Student: The target is small ribosomal subunit protein uS15 from Chlamydia abortus: MSLDKGTKEEITKKFQLHEKDTGSADVQIAILTEHITELKEHLKRSPKDQNSRLALLKLVGQRRKLLEYLNSTDTERYKNLISRLNLRK

The starting antibody Fv, numbered sequentially along each chain, is: VH: EVQLVQSGAEVKKPGSSVKVSCKASGYTFDLFSIHWVRQAPGQGLEWIGEIAPFFDEIKYNQKFKDRATLTVDKSTSTAYMELSSLRSEDTAVYYCARSEYILLFYALDVWGQGTLVTVSS VL: DIQMTQSPSSVSASVGDRVTITCKASQSVLDWLAWYQQKPGKSPKLLIYKAGNLASGVPSRFSDSGSGTDFTLTISSLQPEDFATYFCQQYFSSPLTFGGGTKVEIK

This is the structural model for those sequences.
């Protein structure tokens, strides 16, 4: 249940701040969000998969830390990203 | 079935402390935060704080930061809220409630039955 | 802190009436707003989250609208079980804050 390279590249292009941005908080949060979505859908089908549940929680934690960092350093960028990703649904 | 069951009503003297328990059942405890909200008689709802059991992370409303302590016991799926230096204005019903990290980050979808704490001489 | 202001503080209505409750945030909460119902002596119950999403088991006569700072809860045809106090709550930023409540009473 890992995110493939092609999907990561599509997300990177969509959220990058500039053409060479592969590691900004925005890109990392976007990649994490797609991976979280895939694990969530997997867990609907396989609700007793404890390894995937643990992986999901770790990704949520990583994304939470990056979001807190982004909010503390650039609140407007944070708000825009939240809106684009619909994270607080 | 998903439930949050709280400890019983308490009568306390000013200056003392109270510790309210909230036992969760029917769901995966680590996937949800536990929030504490109080309601004084005839008043609205006031958020005290949130504890995220998986991450061992706590957020407090600044108003309560110096007097409230949120803890969990993961082995019993139980959350605790302790409020110290009690005053008469702390008389309220105290609720625990959960929110899902992943889908409903901050909406409080299941609430405990409430615990009346009365502070009087 | 984001202040949440509800109006009216109370409304008297009859069964079958359309009831509208407003909630204003002191700054934008985008669409991260929830509505709760509380009956006397009971804990709050989630009705609506993230503008327009009904919680499980909530009747379709409940709806909301709005975004940003101005939000509305509507009960299209009031039923006997709907006489209660209603609260809005923003969950955009910490601390979480609630509106002051609107009591819906029998006329």
């Amino acid at each position: 249940m890992s995110l493939d390279k092609g999907t990561k590249e599509e997300i990177t292009k969509k959220f990058q701040l500039h053409e060479k941005d592969t590691g900004s908080a925005d890109v990392q949060i976007a990649i994490l969000t797609e991976h979280i979505t895939e694990l969530k859908e997997h867990l609907k089908r396989s609700p007793k998969d404890q390894n995937s549940r643990l992986a999901l929680l770790k990704l949520v934690g990583q994304r939470r830390k990056l979001l807190e960092y982004l909010n503390s350093t650039d609140t407007e960028r944070y708000k825009n990203l939240i809106s684009r990703l619909n994270l607080r649904k | 079935e998903v439930q949050l069951v709280q400890s019983g009503a308490e009568v306390k003297k000013p200056g003392s402390s109270v510790k309210v328990s909230c036992k969760a059942s029917g769901y995966t405890f680590d996937l949800f935060s536990i929030h504490w909200v109080r309601q004084a008689p005839g008043q609205g709802l006031e958020w005290i704080g949130e504890i995220a059991p998986f991450f061992d992370e706590i957020k407090y409303n600044q108003k309560f930061k110096d007097r409230a302590t949120l803890t969990v016991d993961k082995s019993t799926s139980t959350a605790y809220m302790e409020l110290s230096s009690l005053r008469s204005e702390d008389t309220a019903v105290y609720y625990c409630a959960r929110s899902e990290y992943i889908l409903l980050f901050y909406a409080l979808d299941v609430w405990g039955q409430g615990t009346l704490v009365t502070v009087s001489s | 802190d984001i202040q949440m202001t509800q109006s009216p503080s109370s409304v008297s209505a009859s069964v079958g009436d359309r009831v509208t409750i407003t909630c204003k945030a002191s700054q934008s909460v985008l669409d991260w707003l929830a509505w709760y119902q509380q009956k006397p002596g009971k804990s709050p119950k989630l009705l609506i989250y993230k503008a327009g999403n009904l919680a499980s088991g909530v009747p379709s006569r409940f709806s909301d609208s709005g975004s940003g700072t101005d939000f509305t809860l509507t009960i299209s045809s009031l039923q006997p079980e709907d006489f209660a106090t209603y609260f809005c709550q923003q969950y955009f930023s910490s601390p979480l804050t609630f509106g002051g409540g609107t009591k819906v009473e029998i006329k």

How does it sit?

Tutor: Every structure and binding outcome here is computed, not measured. VH loops cover the target's helical L54, L56, L57 and V60, and VH E57 pairs with target R64. VL rests against target K79, I82 and N86.

Student: The first design combines VH F55→Y and F105→D. F55 touches target L57, V60 and G61; F105 has no steady partner. True or false: these swaps are predicted to favor binding.

Tutor: True, by a wide margin, making this the current lead. Y55 hydrogen-bonds to target L57's backbone, and D105 forms a salt bridge with target K40. The pose shifts, pairing VH E100 with target R53. Better charge matching may help, but neither swap can be credited alone.

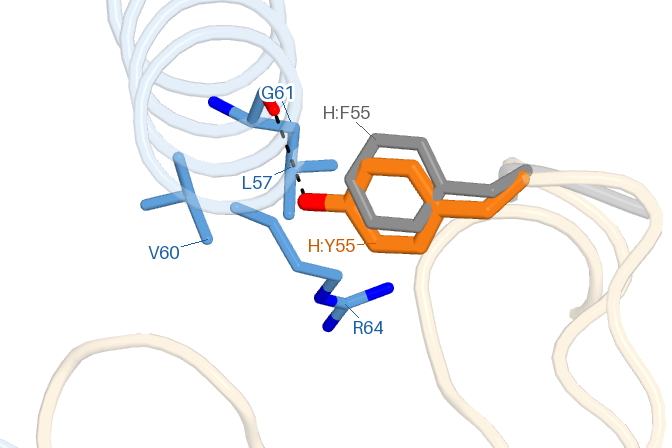
VH F55→Y, old side chain gray and new orange, with target L57, V60, G61 and R64 in blue. Dashes in these pictures mark polar contacts in a single prediction; some don't hold up in repeat predictions, and the text doesn't count them.

Student: VH L31 lies against target R53 and L57. Does L31→F weaken predicted binding?

Tutor: No, it strengthens it in the model and is kept. F31 has the same partners, and its broader ring probably covers them better.

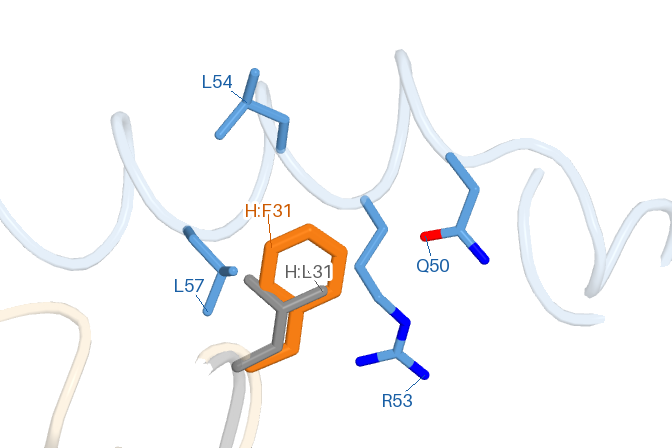
VH L31→F beside target Q50, R53, L54 and L57.

Student: VH F54 contacts target L54 and L57. Does F54→Y lose or gain predicted affinity?

Tutor: Neither, so the current lead stays. Y54 touches only target L57, while VH F31 reaches target Q50, perhaps an even trade.

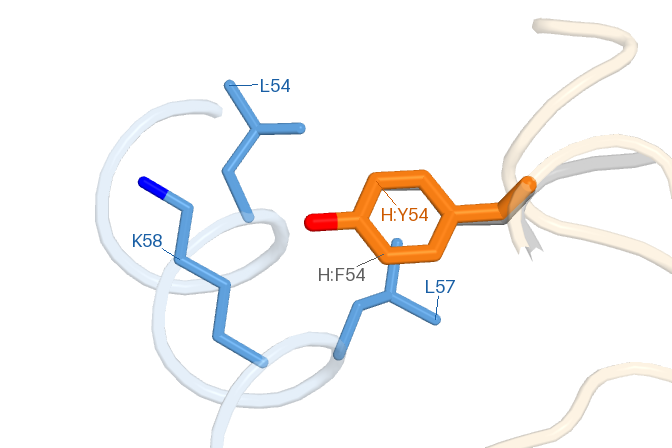
VH F54→Y beside target L54, L57 and K58.

Student: Next come VH D105→W with VL W32→Q and F92→Q. D105 pairs with target K40, W32 touches target L87 and R88, and F92 meets target I82, R88 and K89. True or false: modelled binding improves.

Tutor: False; it worsens. In a shifted pose, W105 touches target K44 and the salt bridge disappears. Both glutamines hydrogen-bond to target R88, but that may not replace the rings' broader packing.

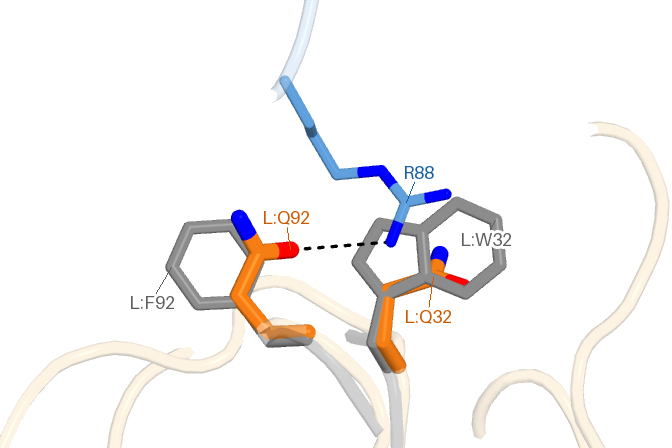
VL F92→Q and W32→Q at target R88, with the old binder overlaid on the new pose.

Student: VH F54 covers target L54 and L57, while VH L103 lacks a stable contact. Do F54→V and L103→Y weaken predicted binding?

Tutor: Yes, probably. Y103 hydrogen-bonds to target L43's backbone, but the smaller V54 loses target L54, and VH E100 loses target R53. Those losses may outweigh the gain.

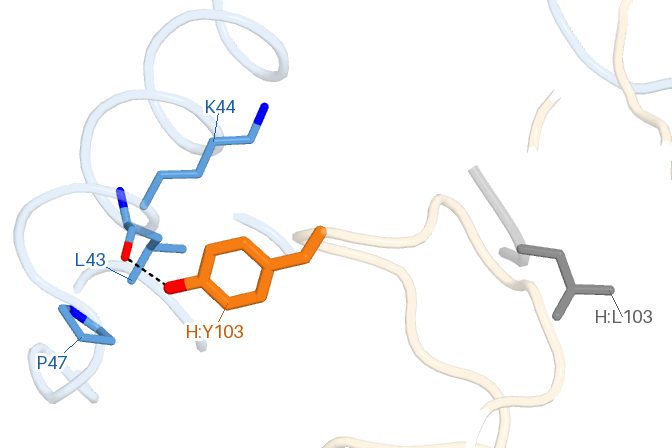
VH L103→Y near target L43, K44 and P47, with the old binder overlaid on the new pose.

Student: What about VH F32→Y with L103→D? F32 only grazes target R53, and L103 has no steady partner. Is predicted affinity lost or gained?

Tutor: It is lost. Y32 remains peripheral, while D103 forms a salt bridge with target R64 and touches R88. The contacts don't explain the decline.

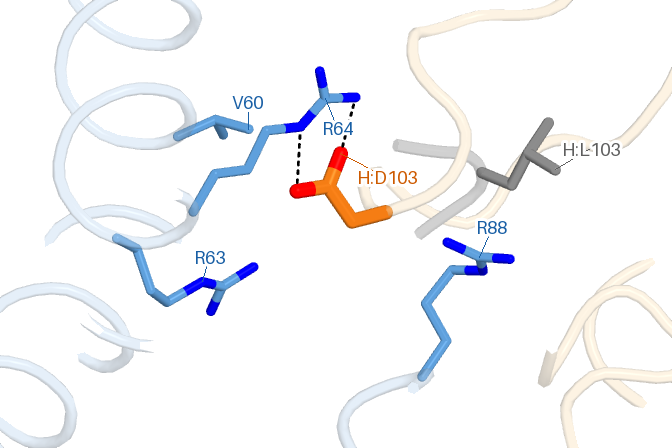
VH L103→D among target V60, R63, R64 and R88.

Student: VH Y101 touches target L57, and VH I102 now holds nothing steadily. True or false: Y101→I with I102→A should favor computed binding.

Tutor: False; it looks unaffected, and the current lead stays. I101 retains target L57, and A102 meets target L56 and L57, suggesting smaller side chains suffice here.

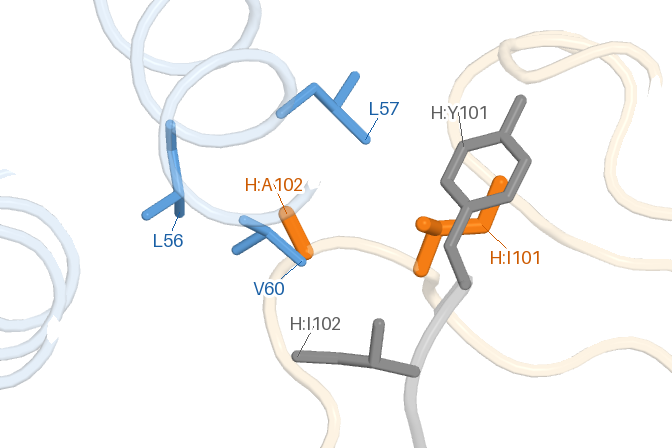
VH Y101→I and I102→A near target L56, L57 and V60, with the old binder overlaid on the new pose.

Student: VL L30 brushes target I82, S83, N86 and L87. Does L30→T weaken predicted binding?

Tutor: No, it looks unchanged. T30 skims target N86, and VL D31 loses its hydrogen bond there. These edge contacts seem to matter little.

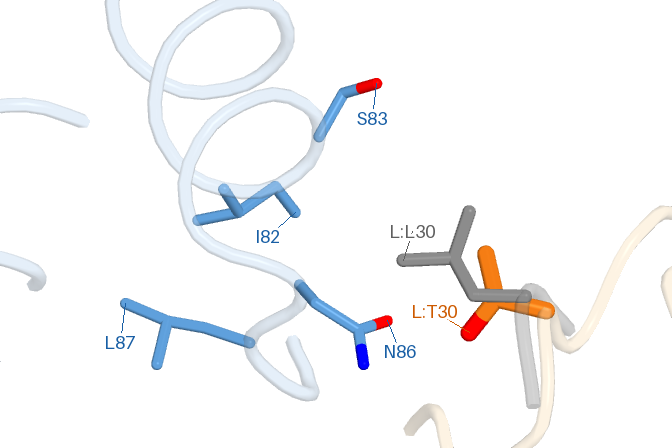
VL L30→T beside target I82, S83, N86 and L87.

Student: Take VH F54→W with VL W32→E and F92→I. F54 touches target L54 and L57; the VL rings cover target I82 and L87 through K89. Does predicted affinity fall or rise?

Tutor: It falls sharply, and the pose shifts. W54 keeps both leucines, but E32 and I92 contact only target R88, E32 with a salt bridge. VH Y55 also loses packing. Removing the VL rings is a plausible cause, though W54's bulk could contribute.

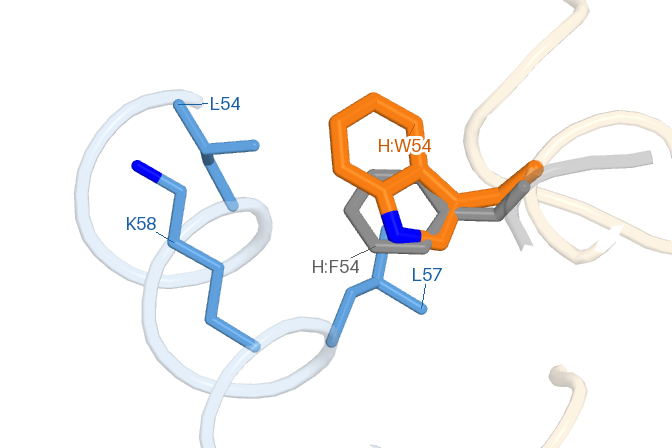
VH F54→W beside target L54, L57 and K58.

Student: Now VH Y55→F with VL L30→G and W32→F. Y55 meets target L57, G61 and R64, L30 is peripheral, and W32 covers target L87 and R88. True or false: predicted binding benefits.

Tutor: False; it stays about level. Both phenylalanines keep their predecessors' packing partners, which may be enough. Y55's hydrogen bond and VH D105's salt bridge vanish without evident net cost.

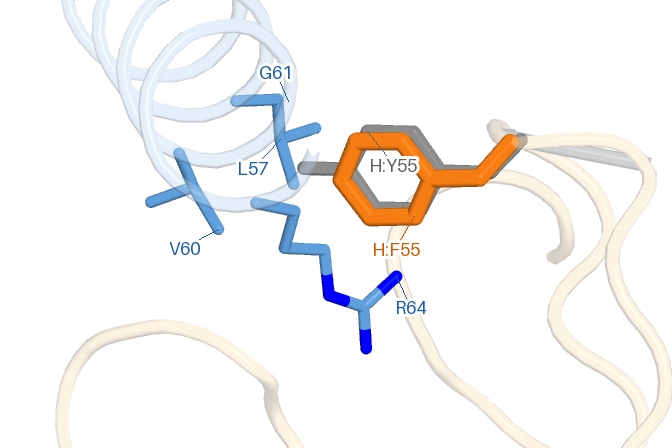
VH Y55→F beside target L57, V60, G61 and R64.

Student: Suppose VH F54→Y, Y101→I and I102→A come together. F54 touches target L54 and L57, Y101 shares that L57, and I102 lacks steady contact. Does this weaken predicted binding?

Tutor: No, it strengthens slightly in the model, and this becomes the current lead. Y54 keeps both leucines, I101 touches target L57, and A102 meets target L56 and L57. VH Y55 adds a hydrogen bond to target G61's backbone. Both component designs look neutral, so small benefits may be accumulating.

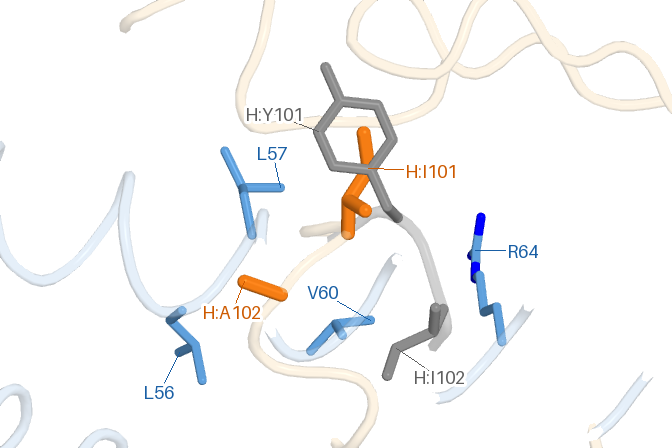
VH Y101→I and I102→A near target L56, L57, V60 and R64, with the old binder overlaid on the new pose.

Student: Consider VL L30→Y, W32→F and S93→I. L30 now touches target N86, W32 covers target L87 and R88, and S93 grazes target K89. Does the design lose or gain predicted affinity?

Tutor: It loses. F32 keeps its partners and I93 rests on target K89, but Y30 only brushes target S83. VL D31's hydrogen bond and VH D105's salt bridge disappear. Both also vanish in an earlier neutral design, so the cause is unclear.

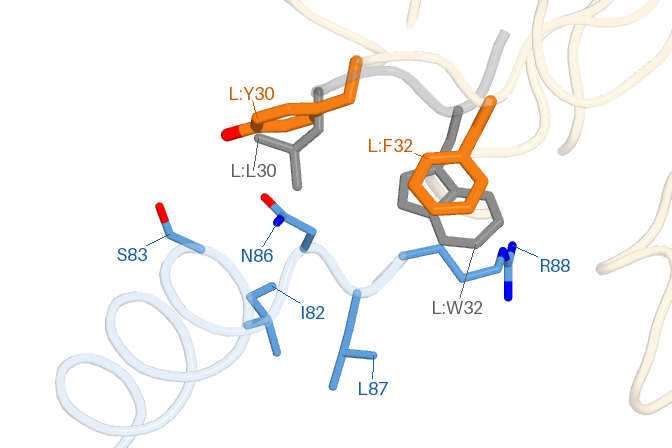
VL W32→F and L30→Y near target I82, S83, N86, L87 and R88.

Student: VL Y91 lies against target R88 and makes a backbone hydrogen bond to it. True or false: Y91→D is expected to favor binding.

Tutor: False; predicted binding is about the same. The packing goes but the hydrogen bond survives, suggesting this ring is dispensable.

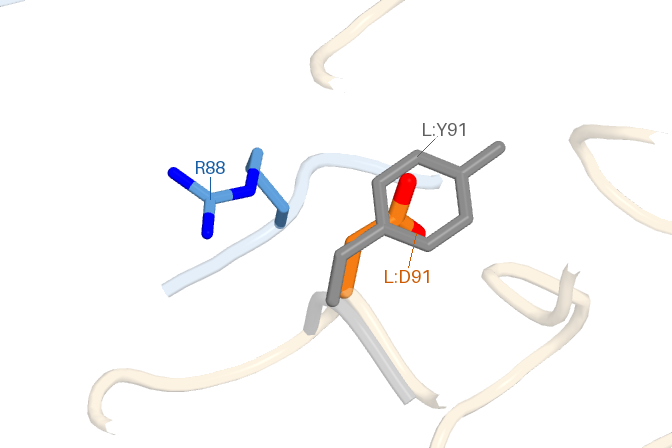
VL Y91→D beside target R88.

Student: Next are VH F31→V and D105→Q with VL W32→N. F31 covers target Q50, R53 and L57, D105 pairs with target K40, and W32 touches target L87 and R88. Do these weaken predicted binding?

Tutor: Yes, greatly. V31 keeps only target L57, N32 only target R88, and Q105 has no stable partner. Losing two broad rings and a charge pair together probably explains it.

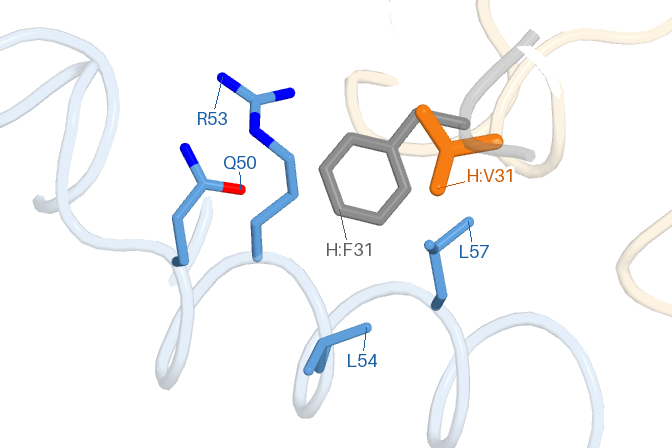
VH F31→V beside target Q50, R53, L54 and L57.

Student: VH T28 skims target Q50, and VL L30 touches target N86. With T28→D and L30→G, is predicted affinity lost or gained?

Tutor: Neither. D28 stays marginal, G30 has no steady contact, and VH D105's salt bridge goes. New packing by VH L103, L104 and Y106 may compensate.

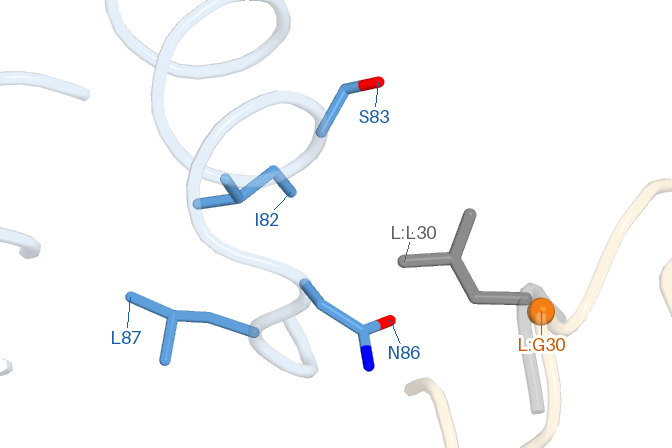
VL L30→G beside target I82, S83, N86 and L87.

Student: Which design is best overall?

Tutor: The one carrying VH L31→F, F54→Y, F55→Y, Y101→I, I102→A and F105→D, with VL unchanged. Its predicted binding is far better than the start's, with moderate confidence in the interface: VH: EVQLVQSGAEVKKPGSSVKVSCKASGYTFDFFSIHWVRQAPGQGLEWIGEIAPYYDEIKYNQKFKDRATLTVDKSTSTAYMELSSLRSEDTAVYYCARSEIALLDYALDVWGQGTLVTVSS VL: DIQMTQSPSSVSASVGDRVTITCKASQSVLDWLAWYQQKPGKSPKLLIYKAGNLASGVPSRFSDSGSGTDFTLTISSLQPEDFATYFCQQYFSSPLTFGGGTKVEIK

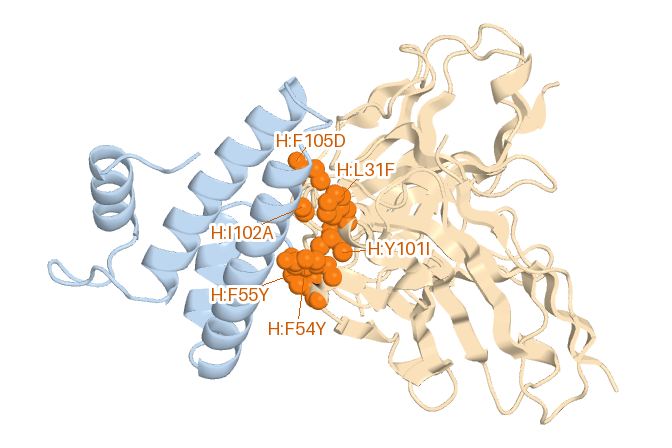
The final complex, target pale blue and binder pale orange, with changed side chains as orange spheres.

Student: What does this target want from a binder?

Tutor: The predictions favor hydrophobic cover around target L57: rings at VH 31, 54 and 55, with room for smaller side chains at VH 101 and 102. VH F31 is the only improvement isolated as a single swap. Acidic VH E57, E100 and D105 complement target R64, R53 and K40, although the last pairing can go without evident cost.

At the target's tail, L87 through K89, the predictions favor keeping aromatics at VL 32 and 92, while VL 30 tolerates smaller residues and VL 91 accepts aspartate. They argue against polar replacements at VL 32, losing the ring at VL 92 or shrinking VH 31, though that evidence comes mostly from combined swaps. A new salt bridge or hydrogen bond is no assurance of better predicted binding, especially when packing is given up for it.